Biochemist: The target is the Fec operon regulator FecR from Oxalobacteraceae, or possibly one domain of it: MQAGDGSVSAGSARFNIRLFGQEVCVTCLAGRLRVVQNGNDAELAAGEQLRYRPAHFGIARAVRAGEVSAWRQRLLVFKQSTLAEVVDEVNRYRPGKLILNNDVLGKARVQASFSLDRLDDVIALIQDAYGARVTRLPGGIVLFG

The starting design is a 94-residue minibinder: MRLRFRLRGNIYRIVIIITSRREVPSEVWMEALHRIYLLLGGYPVDFNIEIRPRRLTVIADVDLSEILDPSEEAALLEIQTENVARRLNREIQN

Here is the predicted structure of the unmutated complex.
Amino acid sequence: MQAGDGSVSAGSARFNIRLFGQEVCVTCLAGRLRVVQNGNDAELAAGEQLRYRPAHFGIARAVRAGEVSAWRQRLLVFKQSTLAEVVDEVNRYRPGKLILNNDVLGKARVQASFSLDRLDDVIALIQDAYGARVTRLPGGIVLFG
Amino acid sequence: MRLRFRLRGNIYRIVIIITSRREVPSEVWMEALHRIYLLLGGYPVDFNIEIRPRRLTVIADVDLSEILDPSEEAALLEIQTENVARRLNREIQN
Repeated sequence: MQAGDGSVSAGSARFNIRLFGQEVCVTCLAGRLRVVQNGNDAELAAGEQLRYRPAHFGIARAVRAGEVSAWRQRLLVFKQSTLAEVVDEVNRYRPGKLILNNDVLGKARVQASFSLDRLDDVIALIQDAYGARVTRLPGGIVLFG
Repeated sequence: MRLRFRLRGNIYRIVIIITSRREVPSEVWMEALHRIYLLLGGYPVDFNIEIRPRRLTVIADVDLSEILDPSEEAALLEIQTENVARRLNREIQN
């Protein structure tokens, strides 16, 4: 599971994930979790909590300024955007092309973020949440009807 | 599958429970959870999650305080959550 610019994985577990602003707070309540963010890796046992955010302290200020800037560009964030706007922005970064063949669908409101490393998550969201028919064509072209 | 929705003030609670007669690998539950995150993770949100071999429980408290019309947004999220959850449930039952 993605959570901000990090990821959480678990087996059988009970846990909380809180997303506010750019901070992610992960709390393990039962079982065990693994949290990965920008090469940092932590395992949480029951009763343990980890907080993380995109703009890391010393890294942004010091030797890793370029790396911080690069990973900051790894998220596309949409707040009350239209789906047409989301698709246009995704098409700037994704190989192939996403095409909306439905004007009503294109006007739908989207509150979401996507990793540049997983831009096909946009296809999953459109299909799952909006019930769009997906047609996959050669060259990475995806039609939404 | 079981879905519950409650808007109280600006906090919209969404409850998603997906069950299976068979044990489901945790990786499959984590992918289902990721697709729920794609829908809800763009908001300020508090997820309470339980993964068992035959059951995924997600309780999401979605903060709509910065949304112009929270009731309209909640109605939209209800429809979208039903679509996501129904698709996930179908895939889990296969």

Where do the two meet?

Structural biologist: Binder strand 3 pairs with the target strand spanning A13 to F20 through backbone hydrogen bonds. Beside it, binder helix 1 covers target M1, Q2 and S9 to G11, while helix 2 reaches target Q127 to Y130. All the structures and binding outcomes here come from computation, not from experiment.

Biochemist: What does Y43R do?

Structural biologist: It is predicted to bind better, and is carried forward. This binder loop position rests against target Q111 as either tyrosine or arginine. A flexible, charged side chain can suit a polar neighbour, but the contacts don't explain the gain.

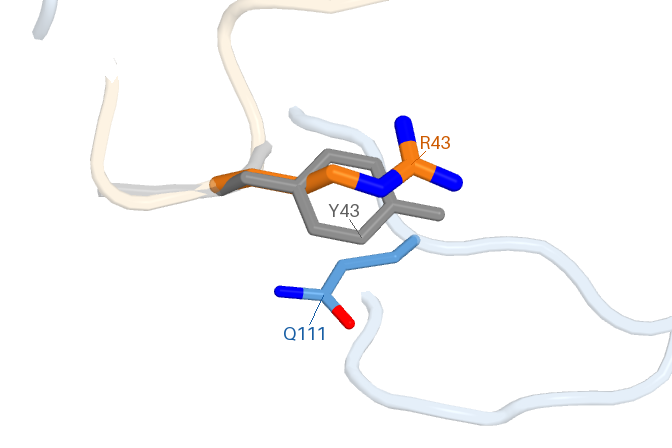
Y43R beside target Q111, with the old side chain gray, the new one orange and target residues blue. Here and below, any dashes link polar atoms that lie close in one sampled model; the text goes by what most predictions agree on, which may be fewer bonds.

Biochemist: And adding L39F+F47L?

Structural biologist: Predicted binding is worse, so both are dropped. On strand 3, F47 touches target M1, I17 and L19; leucine keeps the backbone bonds but misses M1. Position 39 in helix 1 only grazes the target either way, and binder R43 and Q80 lose contacts. Leucine may underfill the hydrophobic patch, though neither change is isolated.

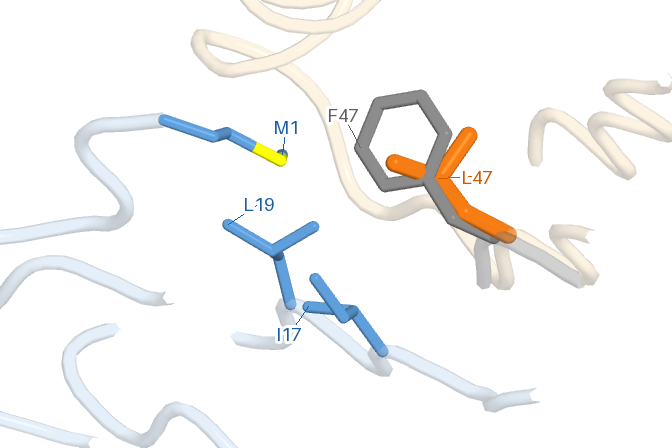
F47L with target M1, I17 and L19.

Biochemist: What about M30L+E31D?

Structural biologist: This variant is predicted to bind worse than the best design so far. In helix 1, leucine keeps methionine's contact with target S9 but loses M1, and aspartate gives up glutamate's salt bridge to target R118. Both replacements have less reach, which may matter.

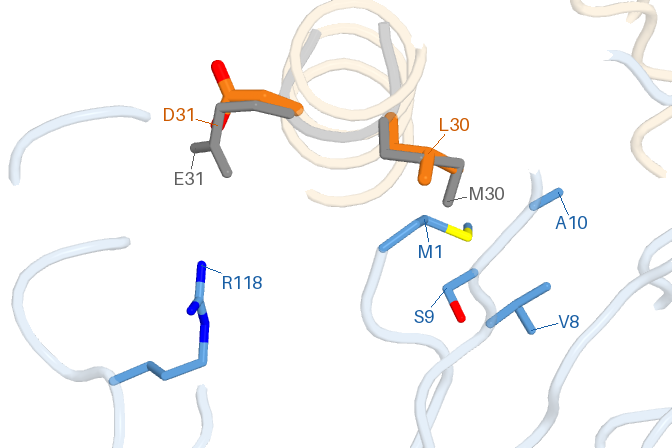
M30L+E31D with target M1, V8, S9, A10 and R118.

Biochemist: How does N10H+R35N fare?

Structural biologist: It is predicted to bind better and becomes the best design so far. The loop histidine brushes target R92, where asparagine had no steady contact. Yet helix 1 loses the salt bridge from R35 to target D128, and binder G42 and R43 let go of target Q111. These contacts leave the improvement unexplained.

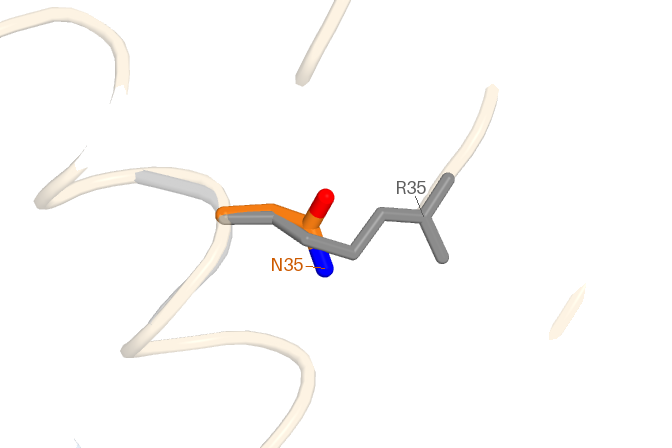
R35N, with the old binder laid onto the new pose and no target residue near enough to draw.

Biochemist: What happens with M30R+D46S?

Structural biologist: Binding is predicted to be far worse. Arginine only skims target M1 and S9, where methionine sat snugly. On strand 3, serine keeps the hydrogen bond to target N16 but loses aspartate's salt bridge to R18 and contact with W71. Either a charge beside a nonpolar patch or the lost pairing could be responsible.

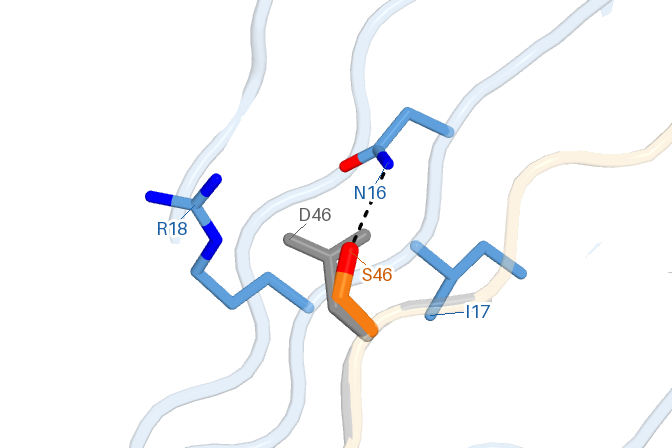
D46S with target N16, I17 and R18, the old binder overlaid on the new pose.

Biochemist: And Y37T?

Structural biologist: Predicted binding is about the same, so tyrosine stays. From helix 1, it touches target M1, Q2, A3 and L19 and hydrogen-bonds to the G4 backbone. Threonine keeps only M1, suggesting the ring is dispensable.

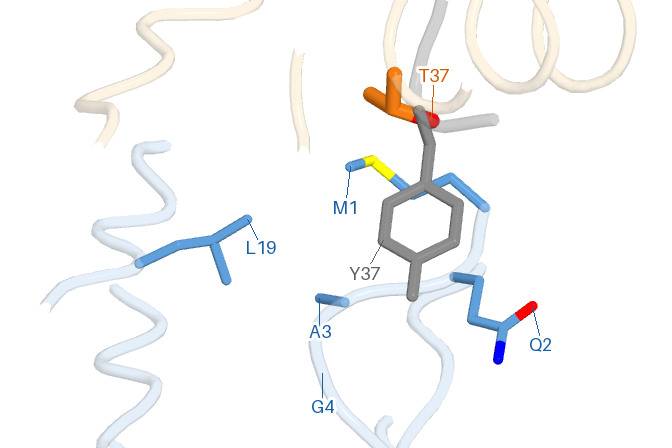
Y37T with target M1, Q2, A3, G4 and L19.

Biochemist: What does P53L do?

Structural biologist: It makes little predicted difference. Proline and leucine both just graze target S12 from the loop after strand 3.

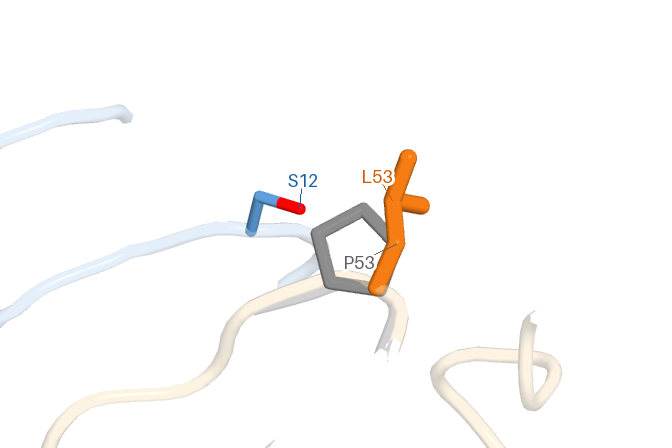
P53L near target S12, with the old binder overlaid on the new pose.

Biochemist: And I11V?

Structural biologist: The variant is expected to bind about as well. Both side chains lean on target Y93 from binder strand 2, so isoleucine's extra carbon seems unnecessary.

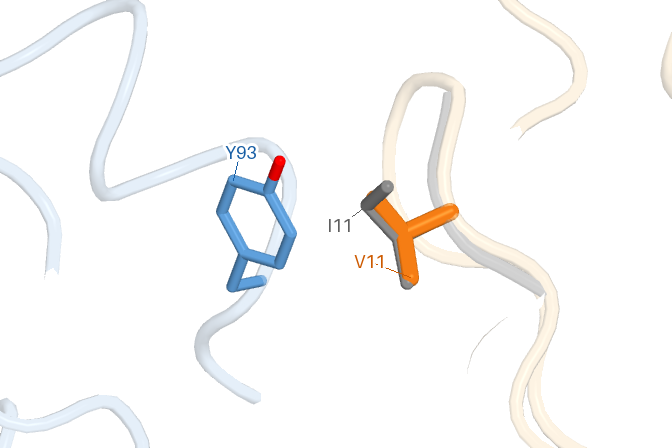
I11V beside target Y93, with the old binder overlaid on the new pose.

Biochemist: How about R8I+S26Y?

Structural biologist: Predicted binding hardly moves. Isoleucine removes a positive charge on strand 1 near target R74 and makes no lasting contact. In helix 1, tyrosine lies against target G11 as serine did. Any relief of repulsion brings no net gain in this pair.

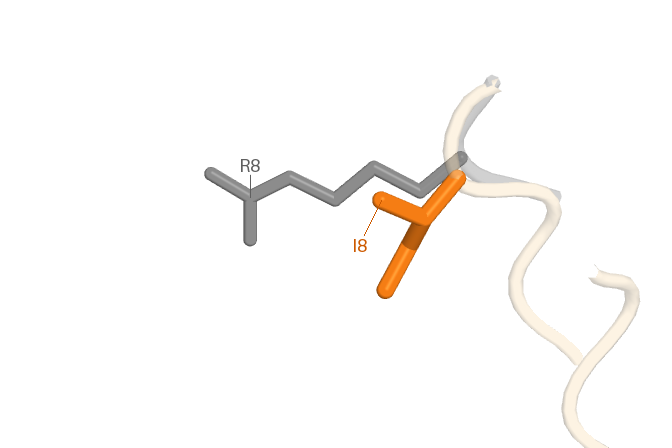
R8I, with the old binder laid onto the new pose and no target residue near enough to draw.

Biochemist: What about V45Y?

Structural biologist: That is predicted to bind worse. Both residues touch target L19 and hydrogen-bond to its backbone from strand 3. However, binder Y37 loses its contacts with target L19 and G4, while binder H10 gains one with target P95. The larger ring may crowd its neighbours.

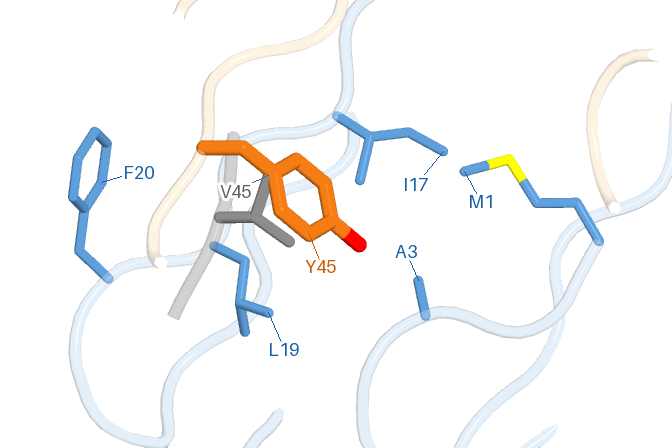
V45Y with target M1, A3, I17, L19 and F20.

Biochemist: And Y37S+P44N?

Structural biologist: The pair is predicted to bind better, and both changes are kept. Serine gives up tyrosine's broad coverage but still touches target M1, and hydrogen-bonds to the Q2 backbone instead of G4. In the loop before strand 3, asparagine retains proline's contact with target F20 and adds a hydrogen bond to the G21 backbone. Small polar groups may suit these backbone sites, though neither change can take sole credit.

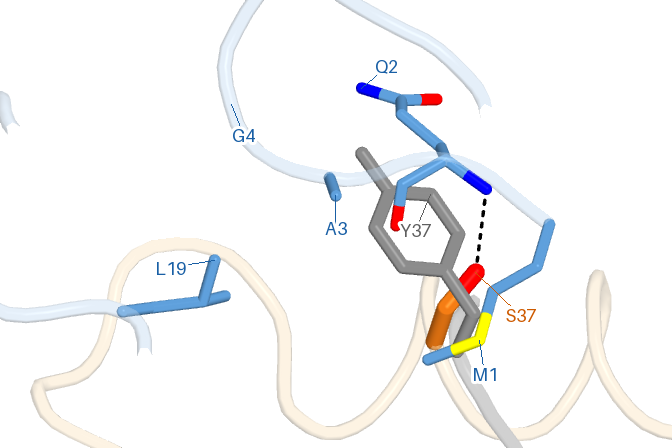
Y37S with target M1, Q2, A3, G4 and L19.

Biochemist: What does P53H do on that background?

Structural biologist: Predicted binding is essentially unchanged. Histidine, like proline and leucine, merely brushes target S12, as fits a peripheral position.

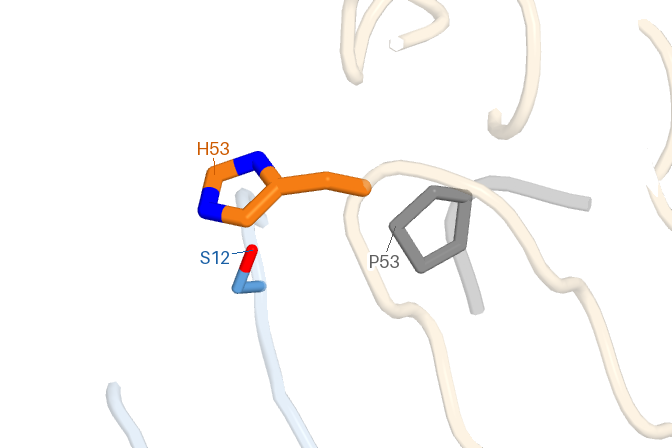
P53H near target S12.

Biochemist: How does L33K+R52Y fare?

Structural biologist: Far worse, by the prediction. In helix 1, lysine still touches target M1, and position 52 on strand 3 still skims target S12. Nearby contacts rearrange: some form, but binder M30, S37 and I49 lose interactions with target A10, Q2 and M1, respectively. A charge may unsettle this hydrophobic cluster.

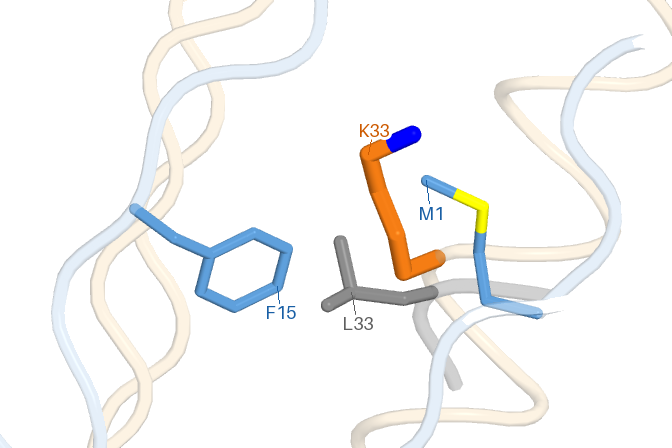
L33K with target M1 and F15.

Biochemist: And L33K+E50Q?

Structural biologist: It too is predicted to bind far worse, and adopts a different pose. Lysine leaves target M1 to hydrogen-bond to the A10 backbone. On strand 3, glutamine loses glutamate's contact with target R14 and only grazes S12. L33K is the common suspect, although it never appears alone.

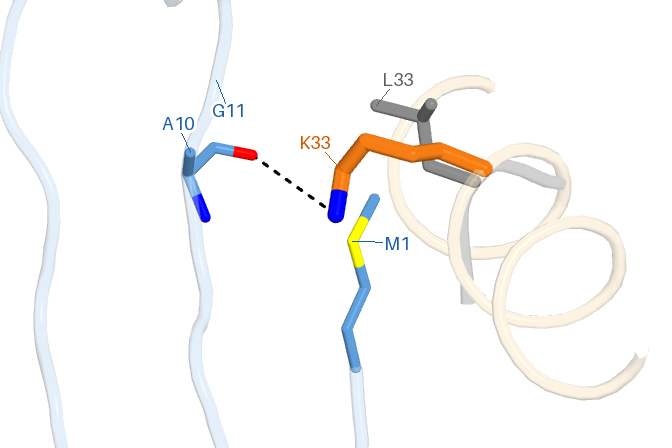
L33K with target M1, A10 and G11, the old binder overlaid on the new pose.

Biochemist: What about H10W+R52T?

Structural biologist: Computed binding stays about level. Neither loop residue at position 10 holds a steady contact here, and threonine skims target S12 as arginine did. The pose shifts, with binder L33 and H34 gaining contacts while I49 and I51 lose some, perhaps an even trade.

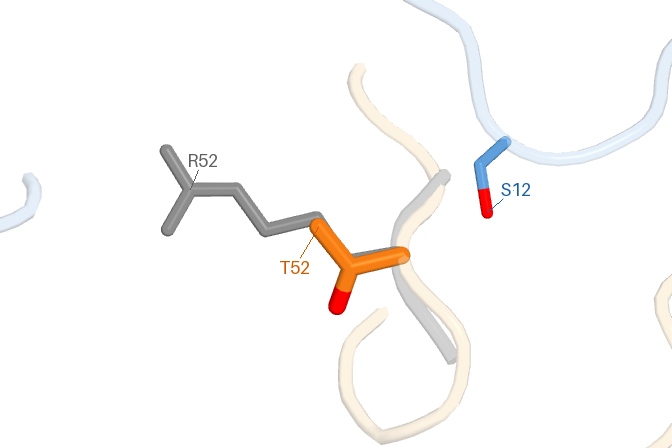
R52T near target S12, with the old binder overlaid on the new pose.

Biochemist: And M30L+E50K?

Structural biologist: The prediction is for far worse binding. Leucine keeps target S9 but loses M1 and A10. Lysine lies along target R14 as glutamate did, now putting like charges together. Repulsion plausibly compounds a poorer fit at position 30.

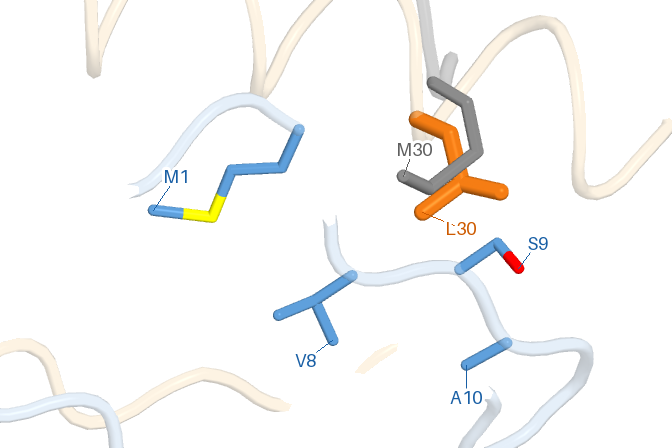
M30L with target M1, V8, S9 and A10.

Biochemist: What happens with H10Q+S26I?

Structural biologist: It is predicted to bind much like the best design so far. Glutamine reaches target R94, where histidine had no steady partner, and isoleucine adds target A10 to serine's contact with G11. These extra contacts apparently count for little.

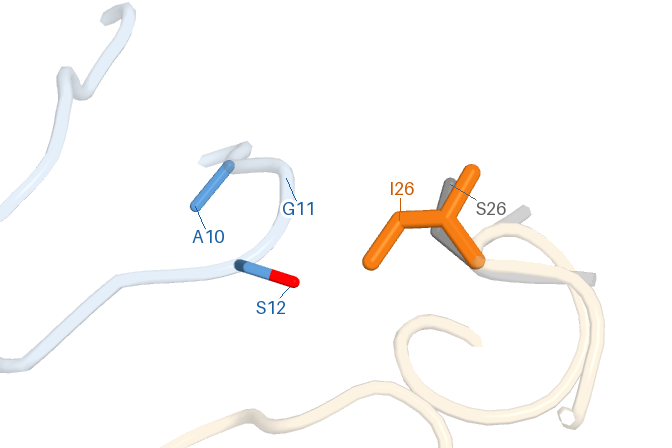
S26I with target A10, G11 and S12.

Biochemist: And I11L+M30Q?

Structural biologist: Predicted binding is again similar, so neither is kept. Leucine meets target R92 and Y93, where isoleucine now has no steady contact. Glutamine loses target M1, as does binder L33, but keeps target S9 and A10 and hydrogen-bonds to the A10 backbone. The gains may offset the losses.

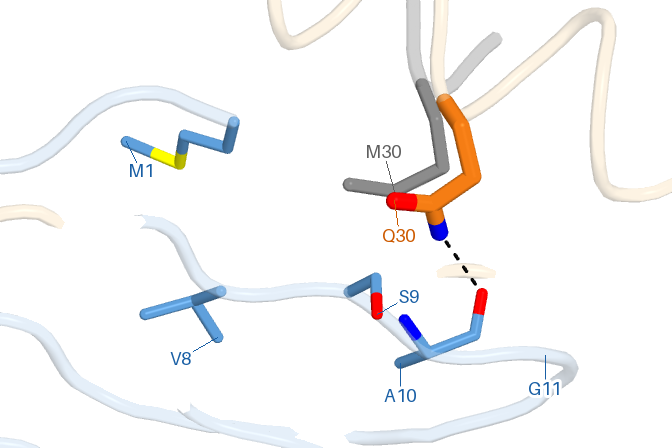
M30Q with target M1, V8, S9, A10 and G11.

Biochemist: Which design comes out best overall?

Structural biologist: The one carrying N10H+R35N+Y37S+Y43R+P44N, which has a confidently modelled interface and is predicted to bind far better than the start: MRLRFRLRGHIYRIVIIITSRREVPSEVWMEALHNISLLLGGRNVDFNIEIRPRRLTVIADVDLSEILDPSEEAALLEIQTENVARRLNREIQN

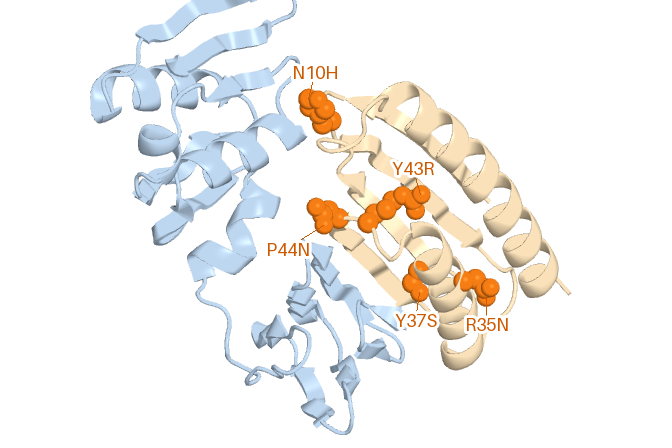
The final complex, with the target pale blue, the binder pale orange and side chains that differ from the start as orange spheres.

Biochemist: So what does this target want from a binder?

Structural biologist: The predictions favor a paired strand, with binder V45, F47, I49 and I51 hydrogen-bonded to the backbone of target L19, I17, F15 and A13. Around target M1 they favor hydrophobic side chains, here binder M30, L33, F47 and I49. Position 30 seems to suit a long, unbranched, uncharged residue: methionine, or glutamine alongside I11L.

At the rim, they favor small polar S37 and N44 together, bonding to the backbone of target Q2 and G21. Acidic binder D46 and E50 look worth keeping near target R18 and R14, while binder positions 11, 26 and 53 tolerate the substitutions tried.

They disfavor tyrosine at binder position 45. Positive charge at 30, 33 or 50 and leucine at 30 or 47 also look best avoided, though those lessons are inferred from paired changes.